# Side-chain swaps in an antibody Fv against the dematin HP domain

The target is the HP domain of human dematin: VLEQKIYPYEMLVVTNKGRTKLPPGVDRMRLERHLSAEDFSRVFAMSPEEFGKLALWKRNELKKKASLF

The starting Fv, with its heavy (H:) and light (L:) chains each numbered sequentially: VH: EVQLVESGGGLVQPGGSLRLSCAASGFTFRDFQMNWVRQAPGKGLEWVGEIDPDSDDPTTHYAESVKGRFTISRDDSKNSLYLQMNSLKTEDTAVYYCARRPYLGDDSGSYYYYMAPWGQGTTVTVSS VL: DIVMTQTPLSLSVTPGQPASISCKSSQSLVSEFYGTRLNWVLQKPGQSPQRLIYEATKRDSGVPDRFSGSGSGTDFTLKISRVEAEDVGVYYCMQLYELSTFGQGTKLEIK

Structure prediction before any mutation:
Amino acid sequence: VLEQKIYPYEMLVVTNKGRTKLPPGVDRMRLERHLSAEDFSRVFAMSPEEFGKLALWKRNELKKKASLF
Amino acid sequence: EVQLVESGGGLVQPGGSLRLSCAASGFTFRDFQMNWVRQAPGKGLEWVGEIDPDSDDPTTHYAESVKGRFTISRDDSKNSLYLQMNSLKTEDTAVYYCARRPYLGDDSGSYYYYMAPWGQGTTVTVSS
Amino acid sequence: DIVMTQTPLSLSVTPGQPASISCKSSQSLVSEFYGTRLNWVLQKPGQSPQRLIYEATKRDSGVPDRFSGSGSGTDFTLKISRVEAEDVGVYYCMQLYELSTFGQGTKLEIK
Repeated sequence: VLEQKIYPYEMLVVTNKGRTKLPPGVDRMRLERHLSAEDFSRVFAMSPEEFGKLALWKRNELKKKASLF
Repeated sequence: EVQLVESGGGLVQPGGSLRLSCAASGFTFRDFQMNWVRQAPGKGLEWVGEIDPDSDDPTTHYAESVKGRFTISRDDSKNSLYLQMNSLKTEDTAVYYCARRPYLGDDSGSYYYYMAPWGQGTTVTVSS
Repeated sequence: DIVMTQTPLSLSVTPGQPASISCKSSQSLVSEFYGTRLNWVLQKPGQSPQRLIYEATKRDSGVPDRFSGSGSGTDFTLKISRVEAEDVGVYYCMQLYELSTFGQGTKLEIK
């Protein structure tokens, strides 16, 4: 099991240019995996389990709205 | 050139099992959602299921007609997609295609409009 | 499940004449960032399916400009301005909004 480094939402937000410096050890394609459970629920209004059951394009759309994609 | 080649089809009795493979080349396989689609003789296309790209625990989804009996898996190191079919029924008789679905990134323009190839298909016949 | 209804189910066309195929979805296929989640697919006799139109209106690479897609929301149309012999086959609309589904297909024949 890989450990996931958790950061505050504000540290994971990306700009349109994609040049934002992210914290060490983040997967830029899966920034939402670095959210605490509290931040995940606040940002997406659903559990990680519910989010994972969505179609890929829907997950990407929600991440884009949250500036995490 | 993007290519998808299905294999593993054959004749099997009802209740039997069969495993299909799809060998992929010409693209970064781990970045794409992959799909199985089937076509019964003389009938239209029916989506079977999908598996997400490049994930530690990739999400799968299945058509209701195969849920609980079919399992989709992928091996990104071998650029291969698999369909495990259990408890086969005569209505599962079809040509099975694998198909790549475009990945939708933050720059969704020209990168996502390559030909979305379908393989040549592999035939599964479920008959006593 | 999203139901896709195609009309007509069969179409016989004189070469050089136009053809039009309708596809209706049971719910909207519009996304905020990723366009309309509808494709048109052609299966020529004896061949694997191939994509013609994506995002309801955009032609895939190598598809002749006599093919055009239109529509929004739930009502979609594929038009062929001048049918050629090589256009024979079965045309499917396909939604990619929720657990992909296909229409029943429209068989195009040359009269």

Nothing here is measured in an assay; all structures and effects on binding are a model's predictions.

## 1. Variant L:E32K

The L:E32K variant, altered in CDR-L1, is predicted to bind about as well as the starting design. The swap turns a negative side chain positive, but neither version settles into a reliable pose, so there are no contacts to compare. The starting design remains the current lead.

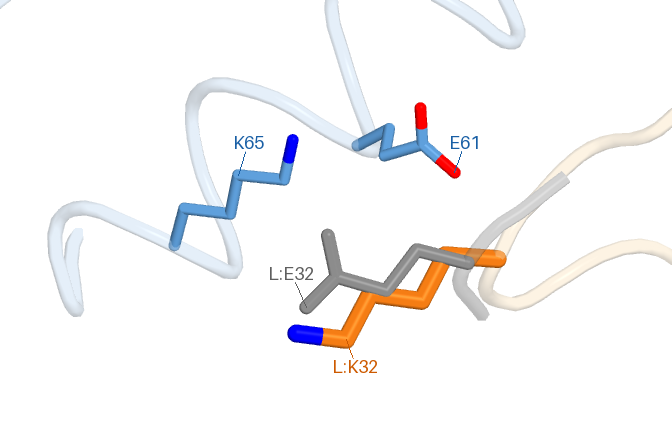
L:E32K is shown with the old side chain in gray, the new one in orange and target E61 and K65 in blue. Each close-up shows one of several predicted models, with close polar atoms joined by dashes; the text follows the consensus of the predictions, so the two can differ.

## 2. Variant H:P53W

Against the target, H:P53W in CDR-H2 makes for a worse predicted binder. The model cannot place the Fv with confidence before or after the swap. Proline restrains a loop's backbone and tryptophan is far bulkier, so a distorted loop is one possible cause. H:P53 stays.

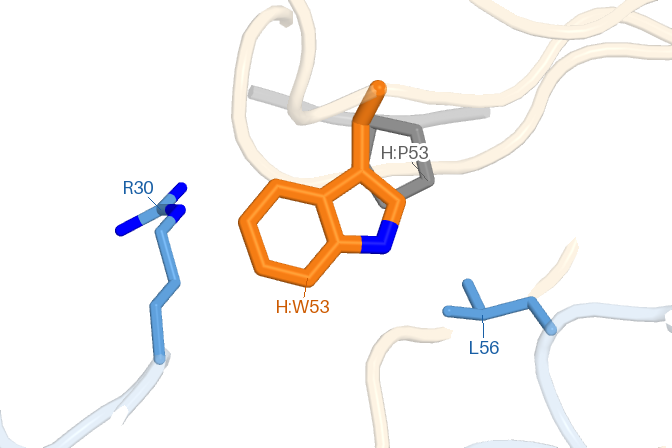
H:P53W is shown with target R30 and L56.

## 3. Variant H:D106W

Set against the current lead, the CDR-H3 variant H:D106W is modelled as a stronger binder. A credible pose now emerges, with the tryptophan lying against target R28, M29 and F69. Methionine, phenylalanine and the aliphatic stem of arginine offer a largely nonpolar surface, which probably suits an indole ring better than a carboxylate. This variant becomes the current lead.

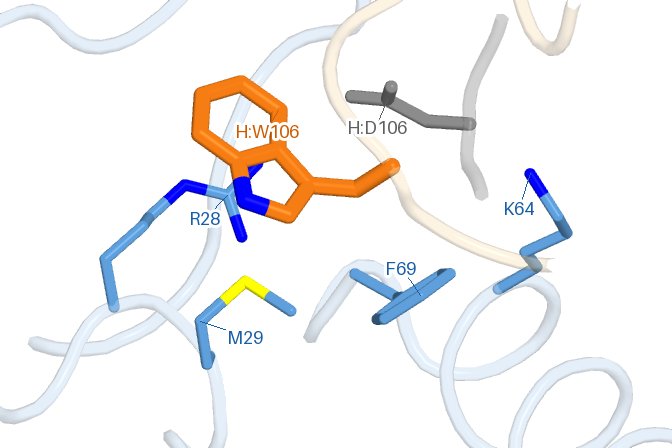
H:D106W is shown with target R28, M29, K64 and F69.

## 4. Variant L:Y34W

With L:Y34W in CDR-L1, the Fv is expected to be a poorer binder than the current lead. The tyrosine rests on target W57, N60 and E61. Tryptophan keeps W57, hydrogen-bonds to its backbone and reaches F69, but leaves N60 and E61.

Heavy-chain contacts shift too, with the salt bridge to target R30 passing from H:D54 to H:D52. The larger ring may be nudging the whole Fv into a less favorable fit. L:Y34 is retained.

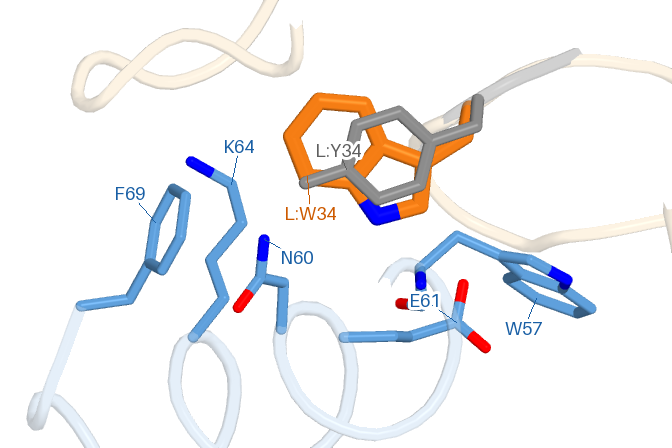
L:Y34W is shown with target W57, N60, E61, K64 and F69.

## 5. Variant L:F33Y

Predicted binding holds steady with L:F33Y in CDR-L1. Either ring lies against target E61, K64 and K65, and the backbone hydrogen bond to E61 persists. The added hydroxyl finds no partner, while some contacts elsewhere lapse, including the hydrogen bond from the L:L96 backbone to target W57. The current lead is unchanged.

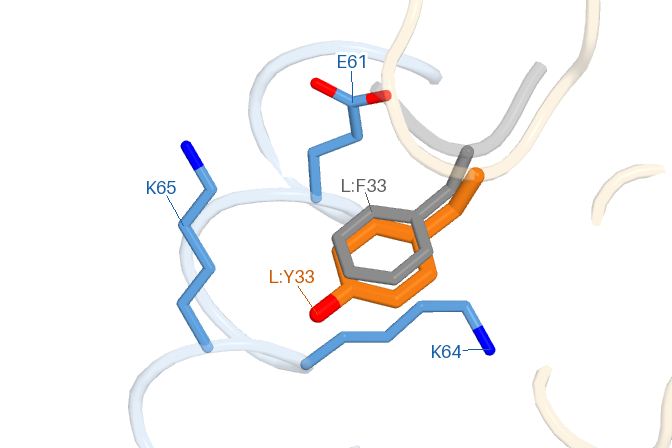
L:F33Y is shown with target E61, K64 and K65.

## 6. Variant H:W106G

Carrying H:W106G in CDR-H3, the Fv is predicted to bind worse than the current lead. Glycine has no side chain to cover target R28, M29 and F69, and the pose becomes uncertain again. Lost packing is a likely cause, perhaps compounded by a more flexible loop. The tryptophan stays.

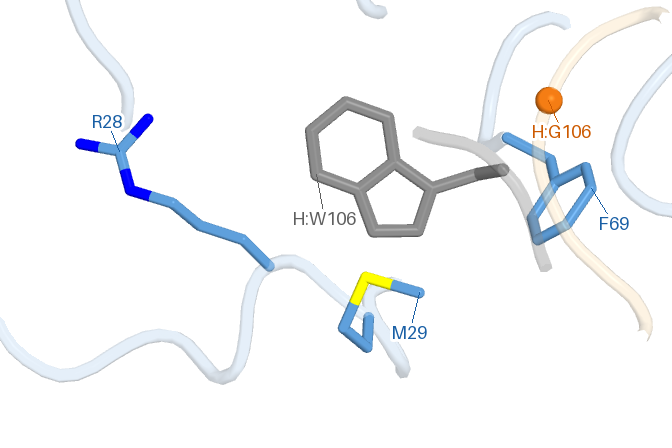
H:W106G is shown with target R28, M29 and F69.

## 7. Variant H:T59Y

The H:T59Y variant, altered in CDR-H2, is computed to be a slightly better binder than the current lead. Threonine only grazes target G52 and R59, whereas tyrosine is long enough to rest on them. A glycine in a helix leaves an exposed patch that a flat ring can cover.

Losses elsewhere may limit the gain: H:D52 leaves target L56, H:W106 leaves target R28, and H:H61 loses its hydrogen bond to the target K53 backbone. The swap is carried forward.

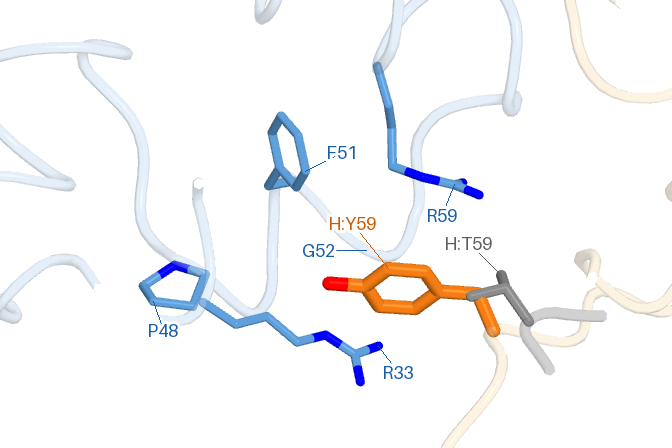
H:T59Y is shown with target R33, P48, F51, G52 and R59.

## 8. Variant H:Y59E

At the same position, H:Y59E makes for a slightly worse predicted binder. Glutamate still lies against target G52 and R59 but forms no salt bridge with the arginine. Hydrogen bonds from H:D57 to target R33 and from H:H61 to target G52 disappear, though other contacts form. The broad ring may fit this surface a little better than a flexible acid, and H:Y59 is kept.

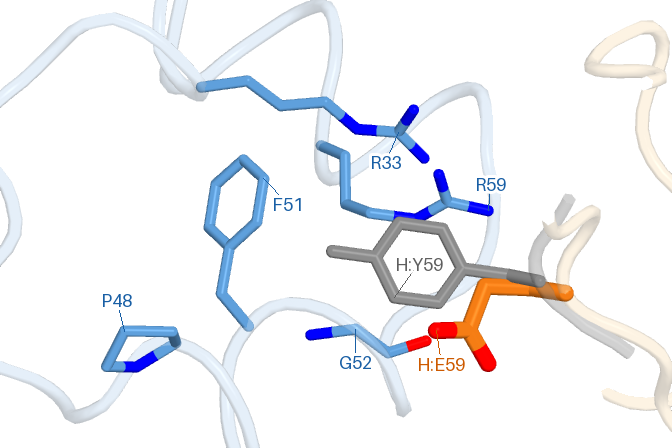
H:Y59E is shown with target R33, P48, F51, G52 and R59.

## 9. Variant L:E98D

Set against the current lead, the CDR-L3 variant L:E98D is predicted to be a stronger binder. Glutamate has no lasting contact with the target, and the shorter aspartate only brushes target K58. Elsewhere, H:D56 picks up a contact with target L2. An acid near lysine is reasonable chemistry, but these small changes do not fully explain the gain. L:D98 joins the current lead.

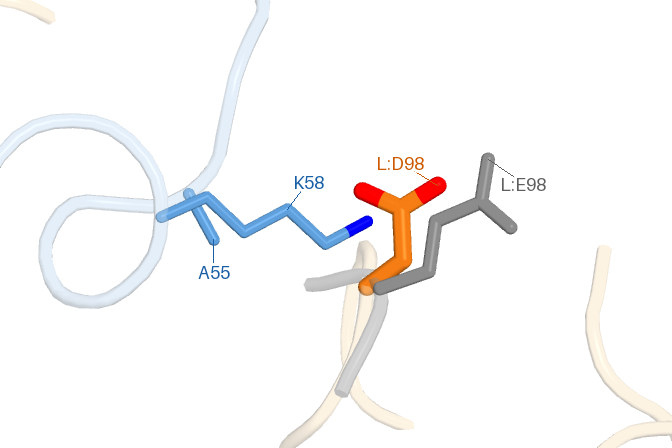
L:E98D is shown with target A55 and K58.

## 10. Variant H:W106D

With H:W106D, which restores the original CDR-H3 residue, the Fv is expected to be a poorer binder than the current lead. Tryptophan covers target M29 and F69. Aspartate keeps F69 and hydrogen-bonds to N60, but gives up M29, while CDR-L1 loses contacts with target E61 and K64. The new polar interaction apparently cannot replace nonpolar packing, and the swap is dropped.

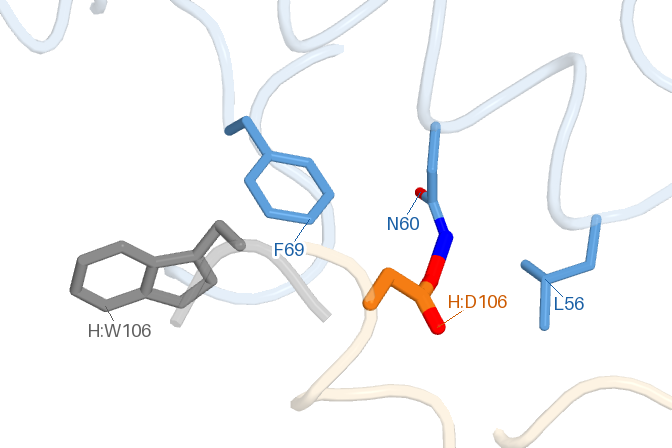
H:W106D is shown with target L56, N60 and F69, with the old binder laid onto the new pose.

## 11. Variant H:W106V

Modelled binding is steady with H:W106V. Valine reaches target M29 and F69 just as tryptophan does, and its backbone adds a hydrogen bond to target K64. Taken with the glycine and aspartate variants, this suggests that the position needs a hydrophobic side chain, though not necessarily a large or aromatic one. With no gain to adopt, the current lead keeps H:W106.

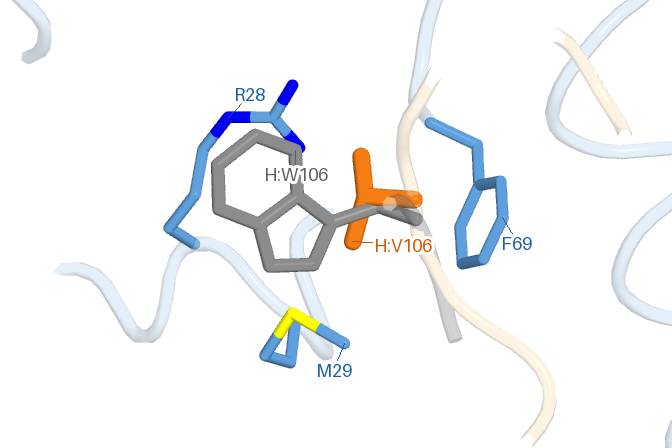
H:W106V is shown with target R28, M29 and F69.

## 12. Variant H:D52R

Carrying H:D52R in CDR-H2, the Fv is predicted to bind far worse than the current lead. The aspartate forms a salt bridge with target R59, and with arginine in its place no dependable pose remains. This loop also faces target R30 and R33, so a long positive side chain probably meets repulsion and perhaps crowding. H:D52 stays.

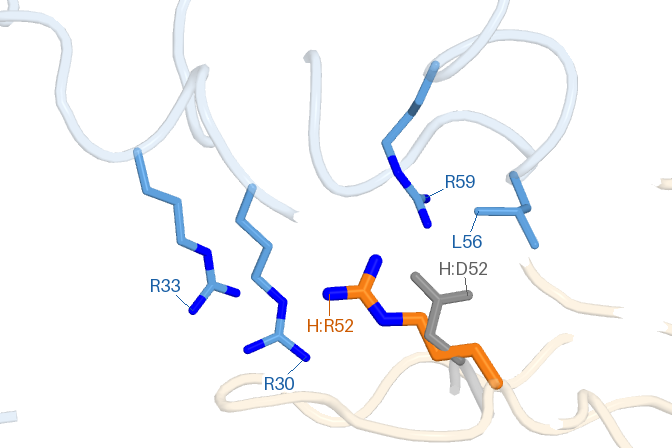
H:D52R is shown with target R30, R33, L56 and R59.

## 13. Variant H:D54W

The H:D54W variant, also in CDR-H2, is computed to be about as good a binder as the current lead. Aspartate's salt bridges to target R30 and R33 give way to tryptophan packing against M29 and L56 and a backbone hydrogen bond to R30. Neighboring H:S55 takes up a hydrogen bond to target R33.

The gains and losses seem to cancel, so an acid in a salt bridge can sometimes be replaced. The current lead retains H:D54.

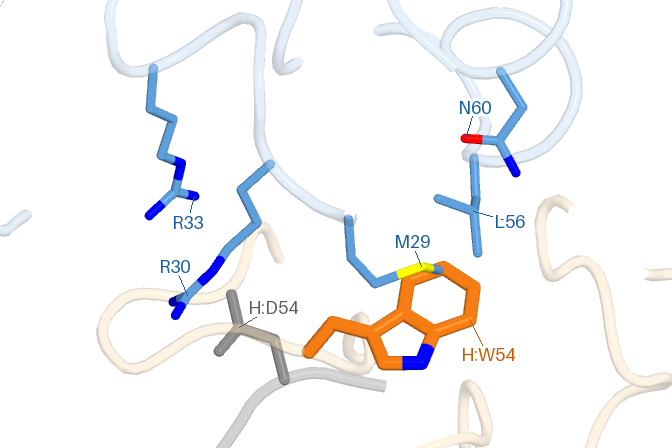
H:D54W is shown with target M29, R30, R33, L56 and N60.

## 14. Variant L:D98M

Against the target, L:D98M in CDR-L3 leaves predicted binding essentially unchanged. Aspartate's faint contact with target K58 goes, and methionine finds no stable partner. Across the interface, H:D57 replaces H:D54 in the salt bridge to target R33. Since a neutral residue does about as well, negative charge is unlikely to explain aspartate's earlier success. L:D98 remains.

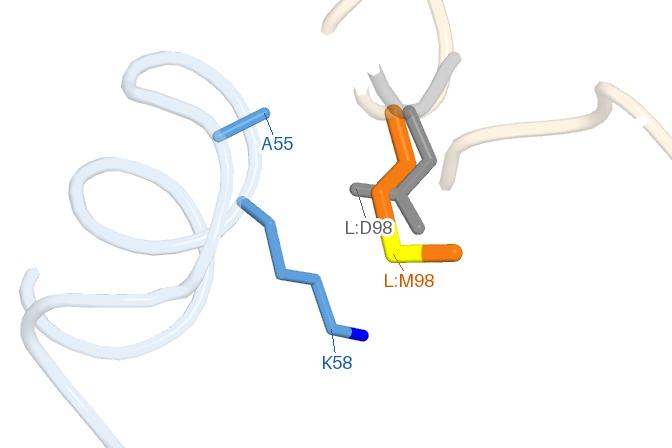
L:D98M is shown with target A55 and K58.

## 15. Variant H:Q33E

Set against the current lead, the CDR-H1 variant H:Q33E is modelled as a stronger binder. Glutamine and glutamate both rest on target L56, and the only change elsewhere is that H:D56 leaves target L2, so the contacts do not account for the result. The added negative charge may attract this arginine- and lysine-rich face from a distance. The swap is carried forward.

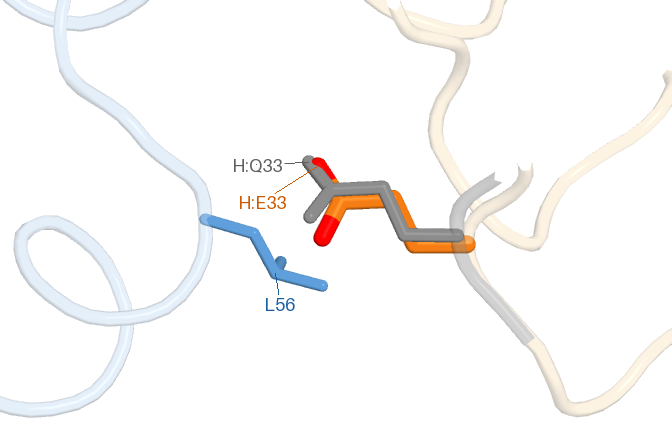
H:Q33E is shown with target L56.

## 16. Variant H:L104N

With H:L104N in CDR-H3, the Fv is expected to be a far poorer binder than the current lead. Leucine nestles against target L56 and W57, with its backbone hydrogen-bonded to N60. Asparagine preserves that bond and the W57 contact but loses L56.

The side chains are similar in shape, so polarity is the likely problem: an amide gives up water here for little in return. H:L104 is kept.

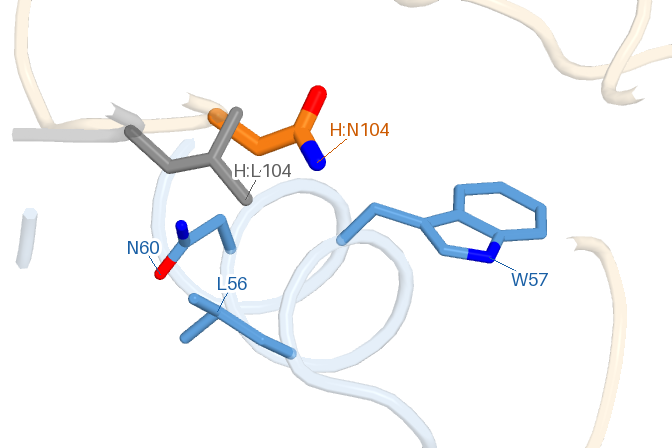
H:L104N is shown with target L56, W57 and N60.

## 17. Variant L:Y97S

Predicted binding worsens with L:Y97S in CDR-L3. The backbone hydrogen bond to target W57 survives, but serine cannot reproduce the ring's packing against W57 and K58. The salt bridge that L:D98 makes with target K58 in the current lead also breaks. The tyrosine probably supplies contact surface and helps position its neighbor, and it stays.

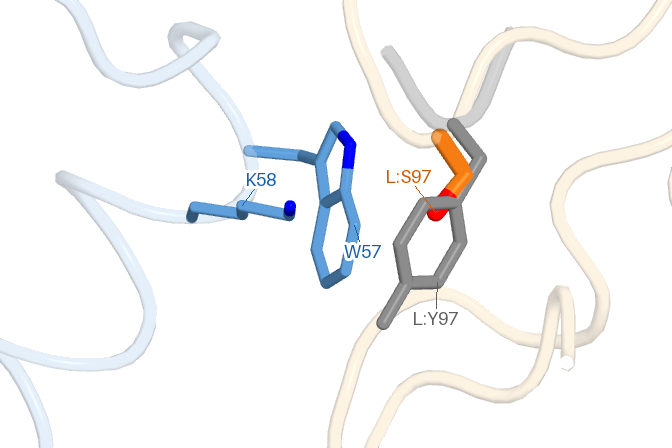
L:Y97S is shown with target W57 and K58.

## 18. Variant H:Y59T

Carrying H:Y59T, a return to the original CDR-H2 residue, the Fv is computed to bind worse than the current lead. Threonine still touches target R59 but no longer covers G52. Tyrosine's advantage, slight when first introduced, is plain in this background, which supports the idea that reaching G52 is useful. The reversion is not adopted.

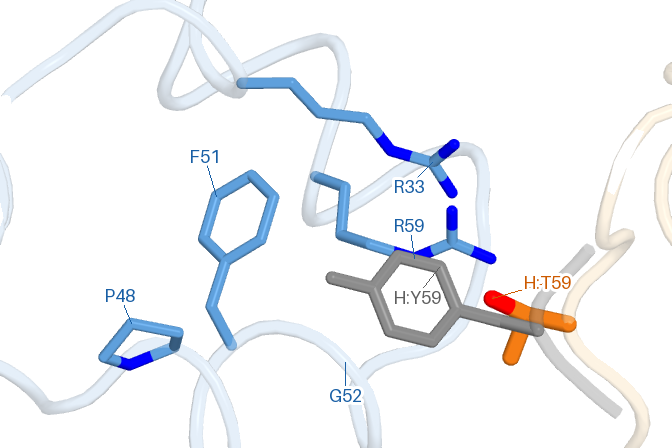
H:Y59T is shown with target R33, P48, F51, G52 and R59.

## 19. Variant L:Y97W

The L:Y97W variant, altered in CDR-L3, is predicted to be a worse binder than the current lead. Tryptophan retains the packing against target W57 and K58 and the backbone hydrogen bond to W57, while H:S55 gains contacts with target R30 and R33. These contacts leave the decline unexplained. As serine also falls short, tyrosine may simply have the best size and shape of the residues tried, and it is retained.

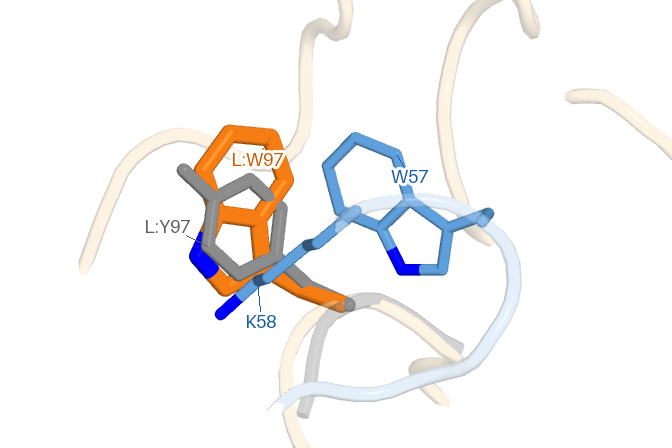
L:Y97W is shown with target W57 and K58.

## The final design

The best design overall is variant 15, which carries H:Q33E/H:T59Y/H:D106W/L:E98D. It is predicted to bind far better than the starting Fv, with moderate confidence in the modelled interface.

Its sequence is: VH: EVQLVESGGGLVQPGGSLRLSCAASGFTFRDFEMNWVRQAPGKGLEWVGEIDPDSDDPYTHYAESVKGRFTISRDDSKNSLYLQMNSLKTEDTAVYYCARRPYLGWDSGSYYYYMAPWGQGTTVTVSS VL: DIVMTQTPLSLSVTPGQPASISCKSSQSLVSEFYGTRLNWVLQKPGQSPQRLIYEATKRDSGVPDRFSGSGSGTDFTLKISRVEAEDVGVYYCMQLYDLSTFGQGTKLEIK

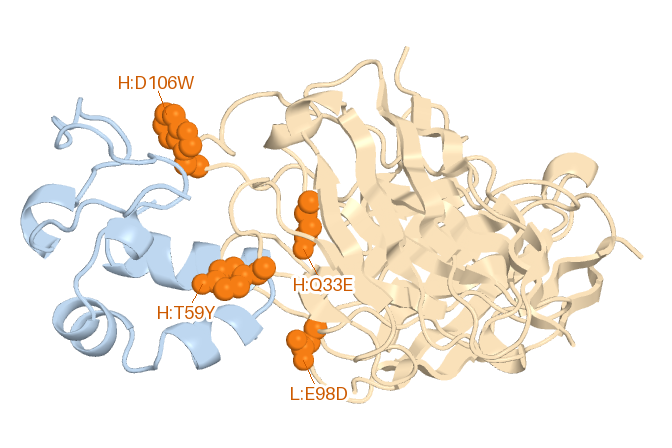
The whole final complex is shown with the target in pale blue, the binder in pale orange and the side chains that differ from the start as orange spheres.

## What this target wants from a binder

The predictions favor hydrophobic side chains in CDR-H3. H:L104 covers target L56 and W57, and making it polar carries a large predicted cost. At H:106, either tryptophan or valine serves against target M29 and F69, whereas glycine and aspartate do worse.

Around that center, the model prefers aromatic rings of the appropriate size. Tyrosine outperforms tryptophan at L:34, against target W57, N60 and E61, and at L:97, against target W57 and K58. Phenylalanine or tyrosine at L:33 covers target E61, K64 and K65. Tyrosine at H:59 spans target G52 and R59, with only a slight edge over glutamate.

Toward the target's basic residues, the predictions favor acids at particular positions. The clearest is H:D52, paired with target R59, and H:E33 helps without a salt bridge of its own. Other acids are more negotiable: H:D54 can give way to tryptophan, and L:D98, though preferred over glutamate, is matched by methionine.

The swaps to avoid for predicted binding are above all arginine at H:52 and asparagine at H:104. The model also disfavors removing the hydrophobic side chain at H:106, shrinking H:Y59 or L:Y97, and putting tryptophan at H:53, L:34 or L:97.